Tuning a minibinder against a Mycobacteriales alpha/beta hydrolase

The starting design was a helical minibinder of 87 residues that laid its first and third helices against an alpha/beta hydrolase from Mycobacteriales, or possibly one domain of it. All structures and all effects on binding were computed, not measured.

Target sequence: MYLAEFVAPGPLTDDIADELSWKTAEFTSRIVLIVHGRRVGAQCLSLCWKELKIRRGTAVAVTTDRGFHPPDLEDRRALKEFTELFQTLTARR

Starting binder: QKLSLKAKVRRVLLIALIRFFLYKGPNKEIIKIFEKALKALQKKDPKTQKELVISFVDAFDDFIEEEDPTTISLKKLEEFVELIEKQ

Structure prediction before any mutation:
């Protein structure tokens, strides 16, 4: 299991949540967000992003595990790529 | 333009299928199960539909990882679809 923690640069929107959900389709890894003590599968963000109440300054944790292509390395790549995309998209005006 | 709940549910199911195909390759039986799940979900009220699709794709990830990465428990997936149909 791999973990990244960061502070959200800005809020989610419907479009950002949809794009983040689609990003998960690139990996076999299970990608989980932890926000306000809740655990949510990243593939479902398009459906549930409003309930997470992510704003600029919100603490976000992301975990990855069980990637198969290959084990361990895919999880590290998924963590890096997903968290970078999250920060890039939420930093836009 | 915003996506409807129906479109979002379909996309979440599609993402799960794509991830399965990355893992195990295309599978007609899994596609049939997902189509049946979508049909059952579309009959539910919006809150129930949202809750059930999230539960379904989370359970699907668990079913893939249980024993043999080349084998999936179709019976467990079919039972979950039947549960959706009953709600």
């Amino acid at each position: 299991m791999y973990l990244a923690e960061f502070v959200a640069p800005g809020p989610l929107t419907d479009d950002i949540a949809d794009e983040l959900s689609w990003k998960t389709a690139e990996f076999t890894s299970r990608i989980v967000l932890i926000v306000h003590g809740r655990r949510v599968g990243a593939q479902c963000l398009s459906l549930c992003w409003k309930e997470l109440k992510i704003r600029r300054g919100t603490a976000v944790a992301v975990t990855t595990d069980r990637g198969f292509h290959p084990p361990d390395l895919e999880d590290r790549r998924a963590l890096k790529e997903f968290t970078e995309l999250f920060q890039t998209l939420t930093a836009r005006r | 333009q915003k996506l409807s709940l129906k479109a979002k549910v379909r996309r979440v199911l599609l993402i799960a299928l794509i991830r399965f195909f990355l893992y195990k390759g295309p599978n007609k039986e899994i596609i049939k199960i997902f189509e049946k799940a979508l049909k059952a979900l579309q009959k539910k009220d919006p809150k129930t539909q949202k809750e059930l699709v999230i539960s379904f794709v989370d359970a699907f990830d668990d079913f893939i990882e249980e024993e043999d990465p080349t084998t999936i428990s179709l019976k467990k997936l079919e039972e979950f679809v039947e549960l959706i149909e009953k709600q």

On the binder's first helix, Lys8 and Arg11 paired with target Asp14 and Asp18, while Leu14, Ile15 and Ile18 gathered around target Trp22. Binder Arg19 hydrogen-bonded to the backbone of the target loop from Phe27 to Ser29. On the third helix, Lys50 and Ile54 met target Leu47 and Cys44, and Asp62 and Glu65 formed salt bridges with target Arg30 and Arg66. This design was the first lead, and each trial was built on and compared with the current lead.

In trial 1, variant L3I+I15N+K50M+I54V was predicted to be a severely compromised binder. Binder Ile15 had rested against target Ser21, Trp22 and Ala25; asparagine found hydrogen bonds but left the tryptophan. Binder Met50 lacked the lysine's salt bridge to target Glu51 and its hydrogen bond to the Leu47 backbone. Either loss could have contributed.

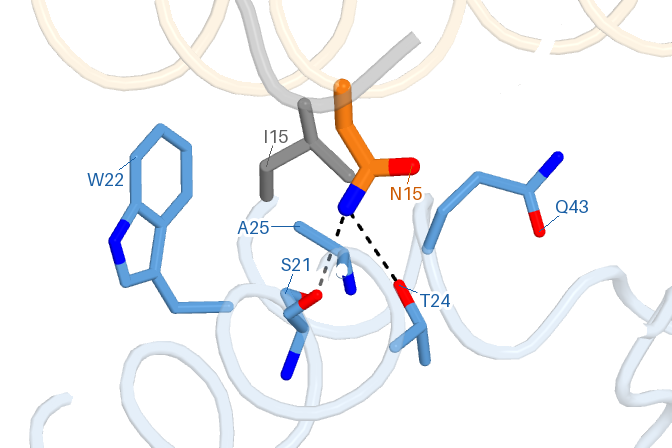
I15N, with the old side chain gray, the new one orange, and target Ser21, Trp22, Thr24, Ala25 and Gln43 blue. Throughout, dashed lines are the polar contacts of just the one model drawn; a bond that most other predictions lack is treated as absent in the text.

For trial 2, L22K+E65P, the predicted affinity class was improved. Late in the binder's first helix, Lys22 stayed against target Glu26 and exchanged Phe27 for Thr28, placing a positive charge near an acid, though without a salt bridge. Binder Pro65 gave up the bridge to target Arg66, while binder Arg19 and Phe20 gained contact with target Phe68. Neither change was tested alone, and both passed into the new lead.

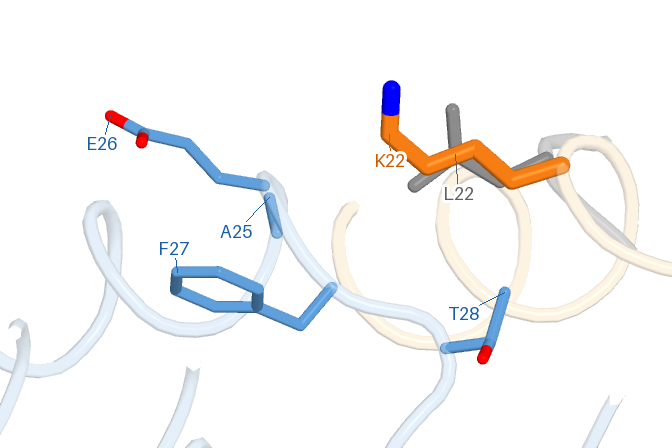
L22K beside target Ala25, Glu26, Phe27 and Thr28.

After Q1M+K2I+R11H+R19Y in trial 3, modelled binding deteriorated sharply. Binder His11 still reached target Asp18 and Trp22. Binder Tyr19 lay against target Thr28, Arg30 and Phe68, but without the arginine's hydrogen bonds to the loop backbone and Gln43. A guanidinium group can donate to several carbonyls at once, which tyrosine cannot, so this was a likely cost.

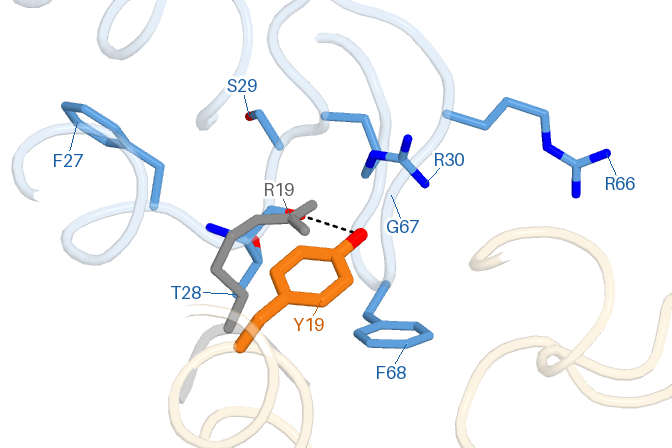
R19Y with target Phe27 to Arg30 and Arg66 to Phe68.

Variant V12N+R19L, in trial 4, behaved in the model as a much weaker binder. Leucine at binder position 19 touched target Thr28 and Phe68, but its side chain could offer the loop no hydrogen bonds. Binder Asn12 added bonds to target Gln43 and Ser46, yet it also put a polar amide against Cys44 and Leu47, where valine was probably better suited.

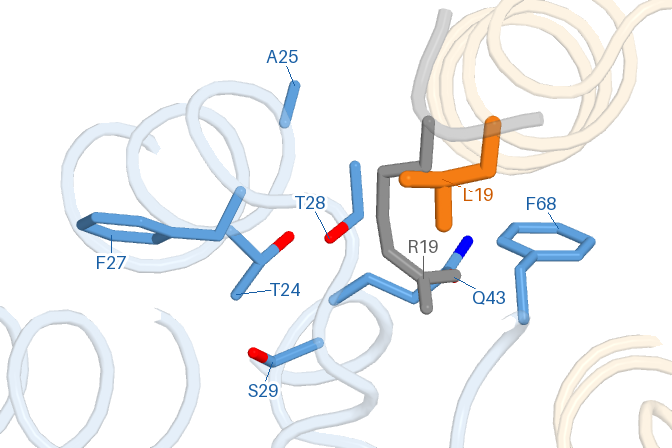
R19L with target Phe27, Thr28, Ser29, Gln43 and Phe68.

Trial 5, Q1N+Y23K+K24F+F60I, left the computed affinity class unaltered. Binder Lys23 traded the tyrosine's contacts with target His69 and Pro70 for Thr28. It still touched target Phe68, as did binder Phe24 and Ile60, which suggested that this ring accepted varied neighbours. The changes were not kept.

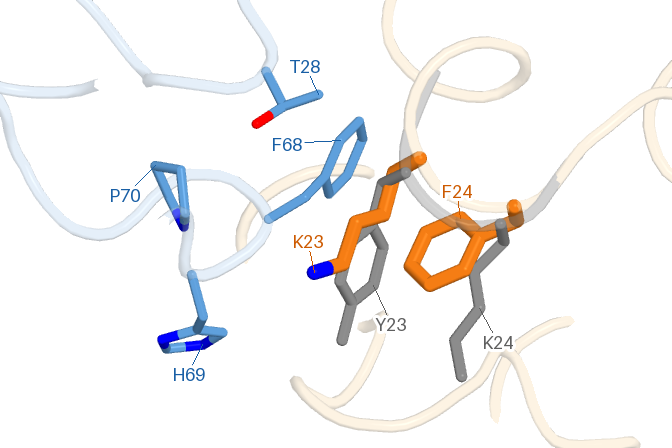
Y23K+K24F near target Thr28, Phe68, His69 and Pro70.

With F20H+I54Y in trial 6, predicted binding fell steeply. Binder Phe20 had leaned on target Phe68; the more polar histidine did not, and binder Arg19 lost that ring too. On the third helix, Tyr54 reached target Leu47 as well as Cys44, but nearby binder Lys50 lost its bond to the Leu47 backbone, perhaps through crowding.

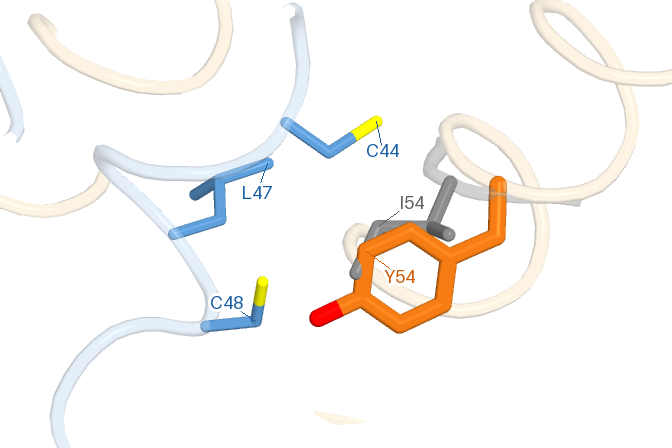
I54Y against target Cys44, Leu47 and Cys48.

In trial 7, variant P65A+F80V was computed to be equivalent to the current lead. Neither binder position had been in steady contact with the target, and Ala65 only grazed target Gly67. Position 80, on the fourth helix, stayed out of the interface. The lead was unchanged.

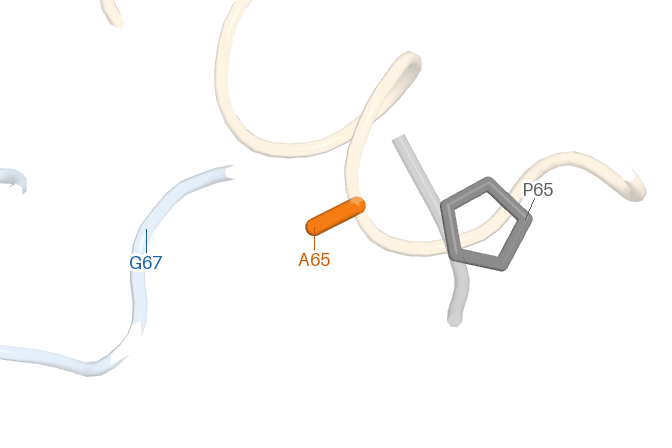
P65A near target Gly67.

The predicted affinity class for R11N+A16Q+V57A+P65A, trial 8, was improved. In the first helix, Gln16 lay against target Gln43 and hydrogen-bonded to it, where alanine had hardly reached, while binder Ala57 and Arg19 drew back from that residue. Binder Asn11 kept target Trp22 but gave up the Asp18 salt bridge, and binder Leu3 settled against target Asp14 and Asp18. The backbone of binder Ala65 bonded to target His69. P65A had brought no gain in trial 7, so the benefit probably involved the other changes. All four were carried into the new lead.

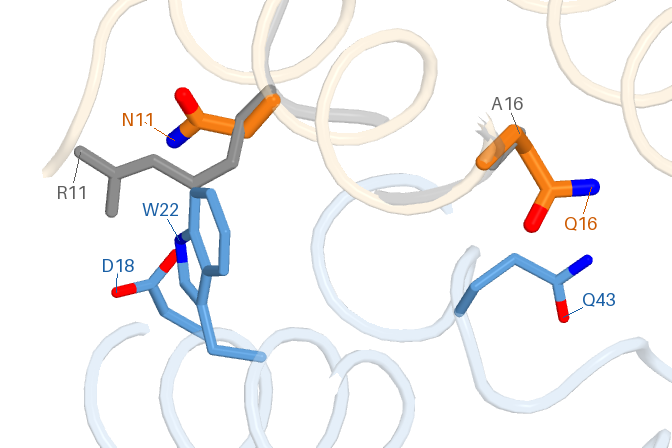
R11N+A16Q with target Asp18, Trp22 and Gln43.

After Q1S+Y23R in trial 9, expected binding remained comparable. The backbone of binder Ser1 bonded to target Asp15, and binder Arg23 kept target Phe68 while releasing His69. Binder Asp61 and Asp62 lost their bridges to target Arg30, with Asp62 turning to target Arg66. These exchanges seemed to balance, and the current lead stood.

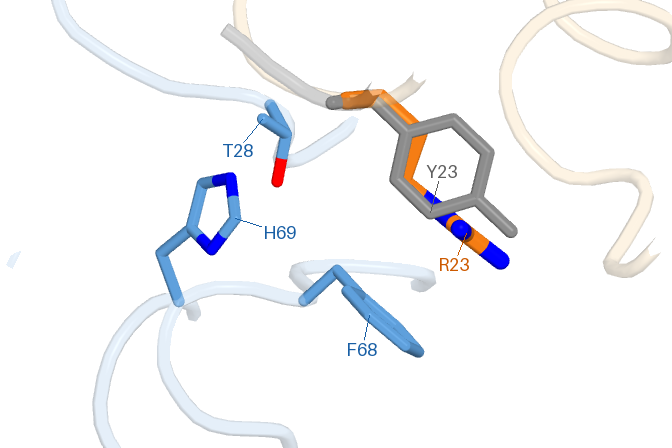
Y23R beside target Thr28, Phe68 and His69.

Variant L5F+K8E+Q16N+K22R, in trial 10, was modelled as a compromised binder. Binder Glu8 lost the lysine's salt bridge to target Asp14 and its bond to the Ser46 backbone, and brought negative charge to an acidic patch. The shorter binder Asn16 kept only its hydrogen bond to target Gln43. Binder Arg22 added contacts with target Ala25, Phe27 and His69, but any benefit was apparently outweighed.

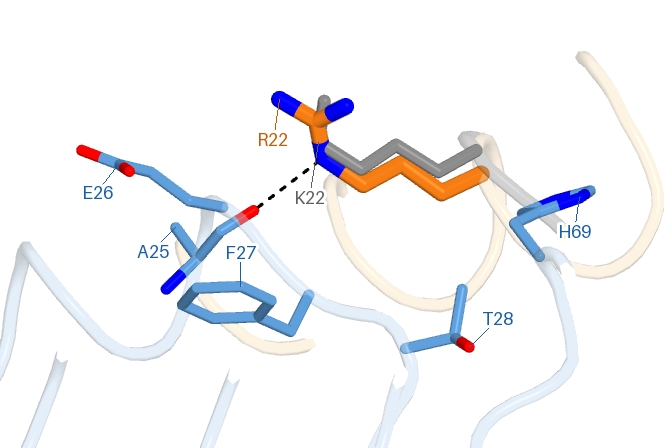
K22R with target Ala25 to Thr28 and His69.

For L3Y+D58R in trial 11, the computed affinity class was unaltered. In the binder's opening loop, Tyr3 rested on target Asp18 as leucine had, without the backbone bond to Asp14. Binder position 58 only brushed target Arg30 with either charge, which may explain why the reversal was tolerated. Neither change was adopted.

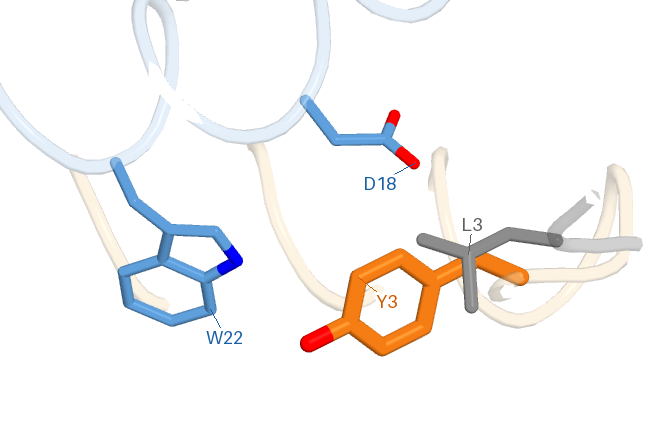
L3Y near target Asp18 and Trp22.

Following K8W+R19D in trial 12, predicted binding deteriorated greatly. Binder Asp19 retained target Phe68 but lost the bonds to the loop backbone, as might be expected of a short acid facing carbonyl oxygens. Binder Trp8 touched target Asp14 and Leu47 without the lysine's polar bonds, so both ends of the helix had lost an attachment.

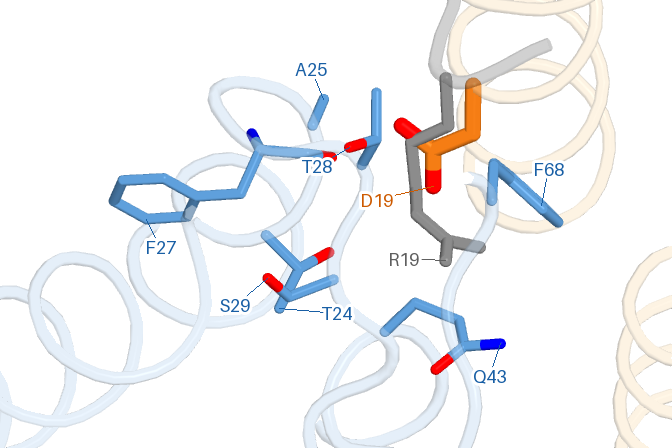
R19D with target Ala25, Phe27, Thr28, Ser29 and Phe68.

In trial 13, variant I15Q+Y23N was predicted to be a weaker binder. Binder Gln15 still met target Ser21, Trp22 and Ala25 but not Gln43, and binder Asn23 exchanged target His69 for Thr28. Since position 23 had tolerated lysine and arginine, the likelier cause was a polar amide in the largely nonpolar site of Ile15.

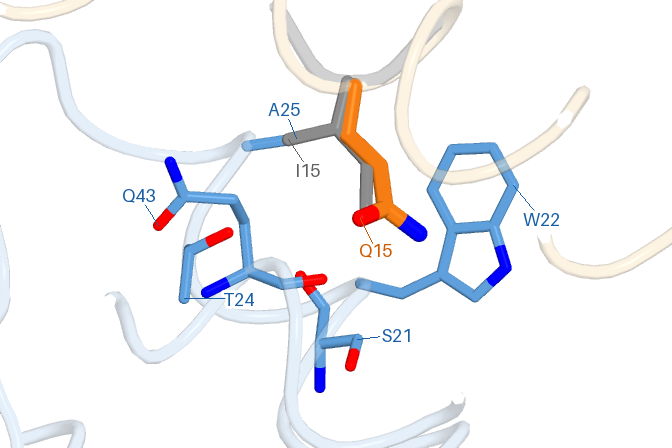
I15Q among target Ser21, Trp22, Ala25 and Gln43.

Trial 14, K8W+F20H+K22H+P69Q, fell in the compromised class for predicted affinity. Binder Trp8 lay on target Asp18, Ser46 and Leu47, with no bridge to Asp14. Binder His22 left target Glu26 for the Ala25 backbone, while binder His20 and Gln69 lost touch with target Phe68 and His69, respectively. The losses were too scattered to assign to one change.

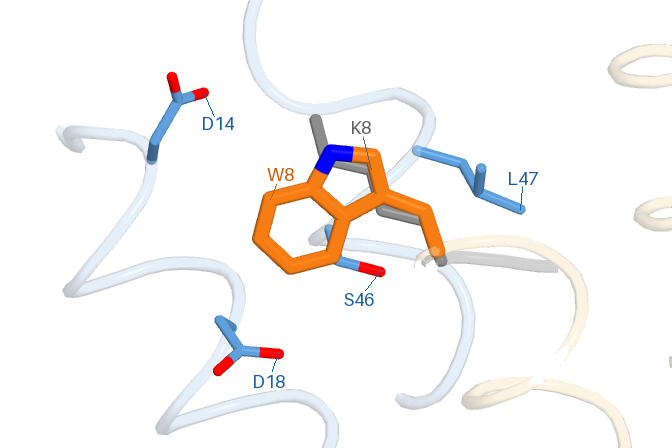
K8W with target Asp14, Asp18, Ser46 and Leu47.

After L5I+L14F+D58N+D61R in trial 15, modelled binding worsened greatly. On the third helix, Asp61 had paired with target Arg30 and bonded to Gln43. Arginine instead put a positive charge close to target Arg30 and Arg66, making repulsion a plausible cause. Binder Phe14 stayed on target Trp22, and the other changed positions made only glancing contact.

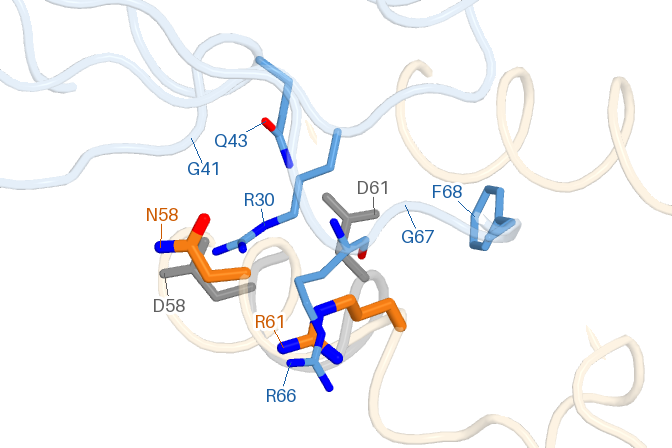
D61R+D58N near target Arg30, Gly41, Gln43 and Arg66.

Variant K8N+I18A+R19T+I64V, in trial 16, was computed to be a far poorer binder. Binder Thr19 touched target Thr28 without bonding to the loop backbone, and binder Asn8 kept only target Leu47. Binder Ala18 and Val64 no longer reached target Trp22 and Phe68, respectively. Every change shortened a contacting side chain, and the losses probably added up.

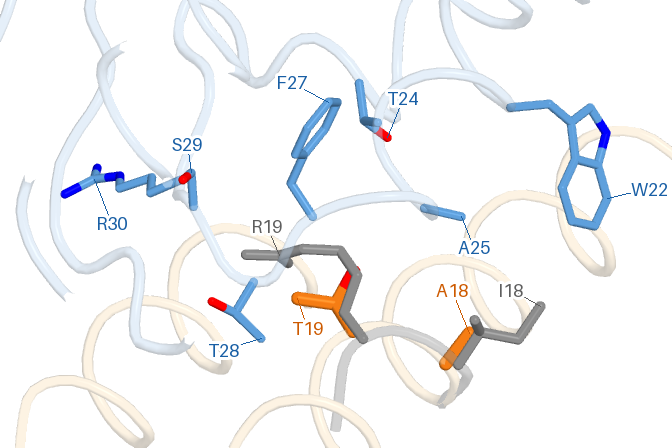
R19T+I18A with target Trp22, Ala25 and Phe27 to Arg30.

The expected affinity class for K8Y+D61I, trial 17, was unaltered. Binder Tyr8 lay against target Asp18, Ser46 and Leu47, and binder Ile61 against target Arg30, Gly67 and Phe68. Both positions lost salt bridges, so those were apparently replaceable, perhaps by the new packing or by the bonds binder Arg19 gained to target Thr24 and Gln43. The current lead was retained.

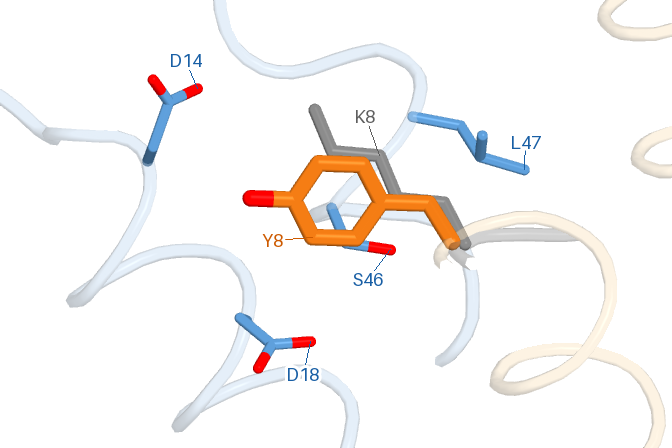
K8Y with target Asp14, Asp18, Ser46 and Leu47.

With L3Y+Q16D in trial 18, predicted binding stayed about level. Binder Tyr3 again sat on target Asp18, and binder Asp16 preserved the hydrogen bond to target Gln43 without glutamine's packing. A shorter polar partner therefore seemed adequate here, though the variant did not displace the lead.

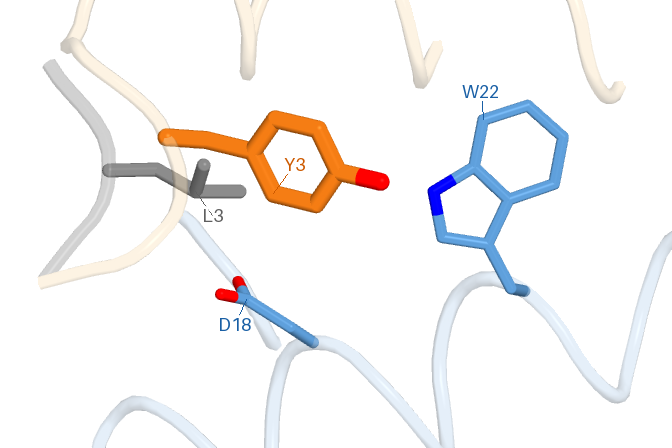
L3Y beside target Asp18 and Trp22.

In trial 19, variant I15M+K22D was predicted to be a severely compromised binder. Binder Asp22 left target Glu26 and, despite bonding to His69, came close to the like charge of target Glu74, a possible penalty. Binder Met15 touched the same residues as isoleucine, so the contacts did not reveal whether it added to the loss.

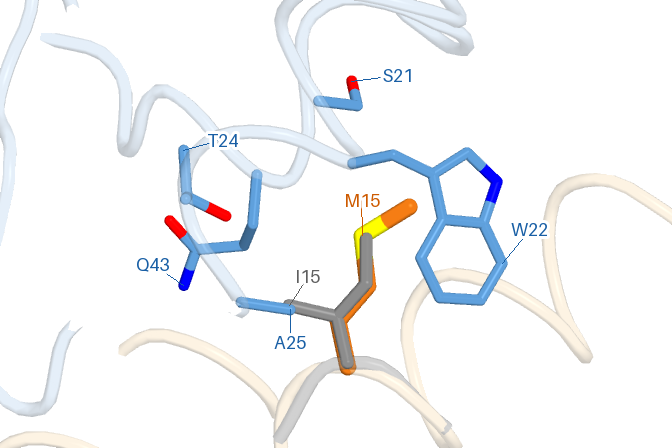
I15M among target Ser21, Trp22, Ala25 and Gln43.

The best design overall came from trial 8. It carried R11N+A16Q+L22K+V57A+E65A relative to the start and was predicted to bind far better, with a confidently modelled interface.

Final binder: QKLSLKAKVRNVLLIQLIRFFKYKGPNKEIIKIFEKALKALQKKDPKTQKELVISFADAFDDFIAEEDPTTISLKKLEEFVELIEKQ

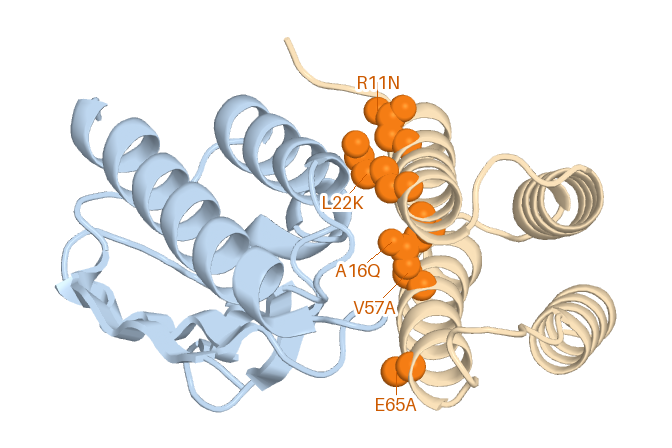
The whole final complex, with the target pale blue, the binder pale orange and side chains that differ from the start as orange spheres.

The predictions favored a first helix with arginine at position 19, bonding to the target backbone from Phe27 to Ser29, and isoleucine at 15, against target Trp22 and Ala25. Every variant that replaced either fared worse, although always alongside other changes. They also favored keeping nonpolar side chains at binder positions 14 and 18 around target Trp22, compact ones at 12 and 54 against target Cys44 and Leu47, and phenylalanine at 20 near target Phe68. The improved designs brought in lysine at 22 beside target Glu26 and then a hydrogen-bonding side chain at 16 for target Gln43.

Lysine or tyrosine served at binder position 8, as did aspartate or isoleucine at 61, and positions 1, 3, 23 and 58 tolerated change. The choices to avoid, as far as these combined changes could show, were polar amides at 15, histidine at 20, acids at 8 or 22 near the target's own acids, and a positive charge at 61 near target Arg30 and Arg66.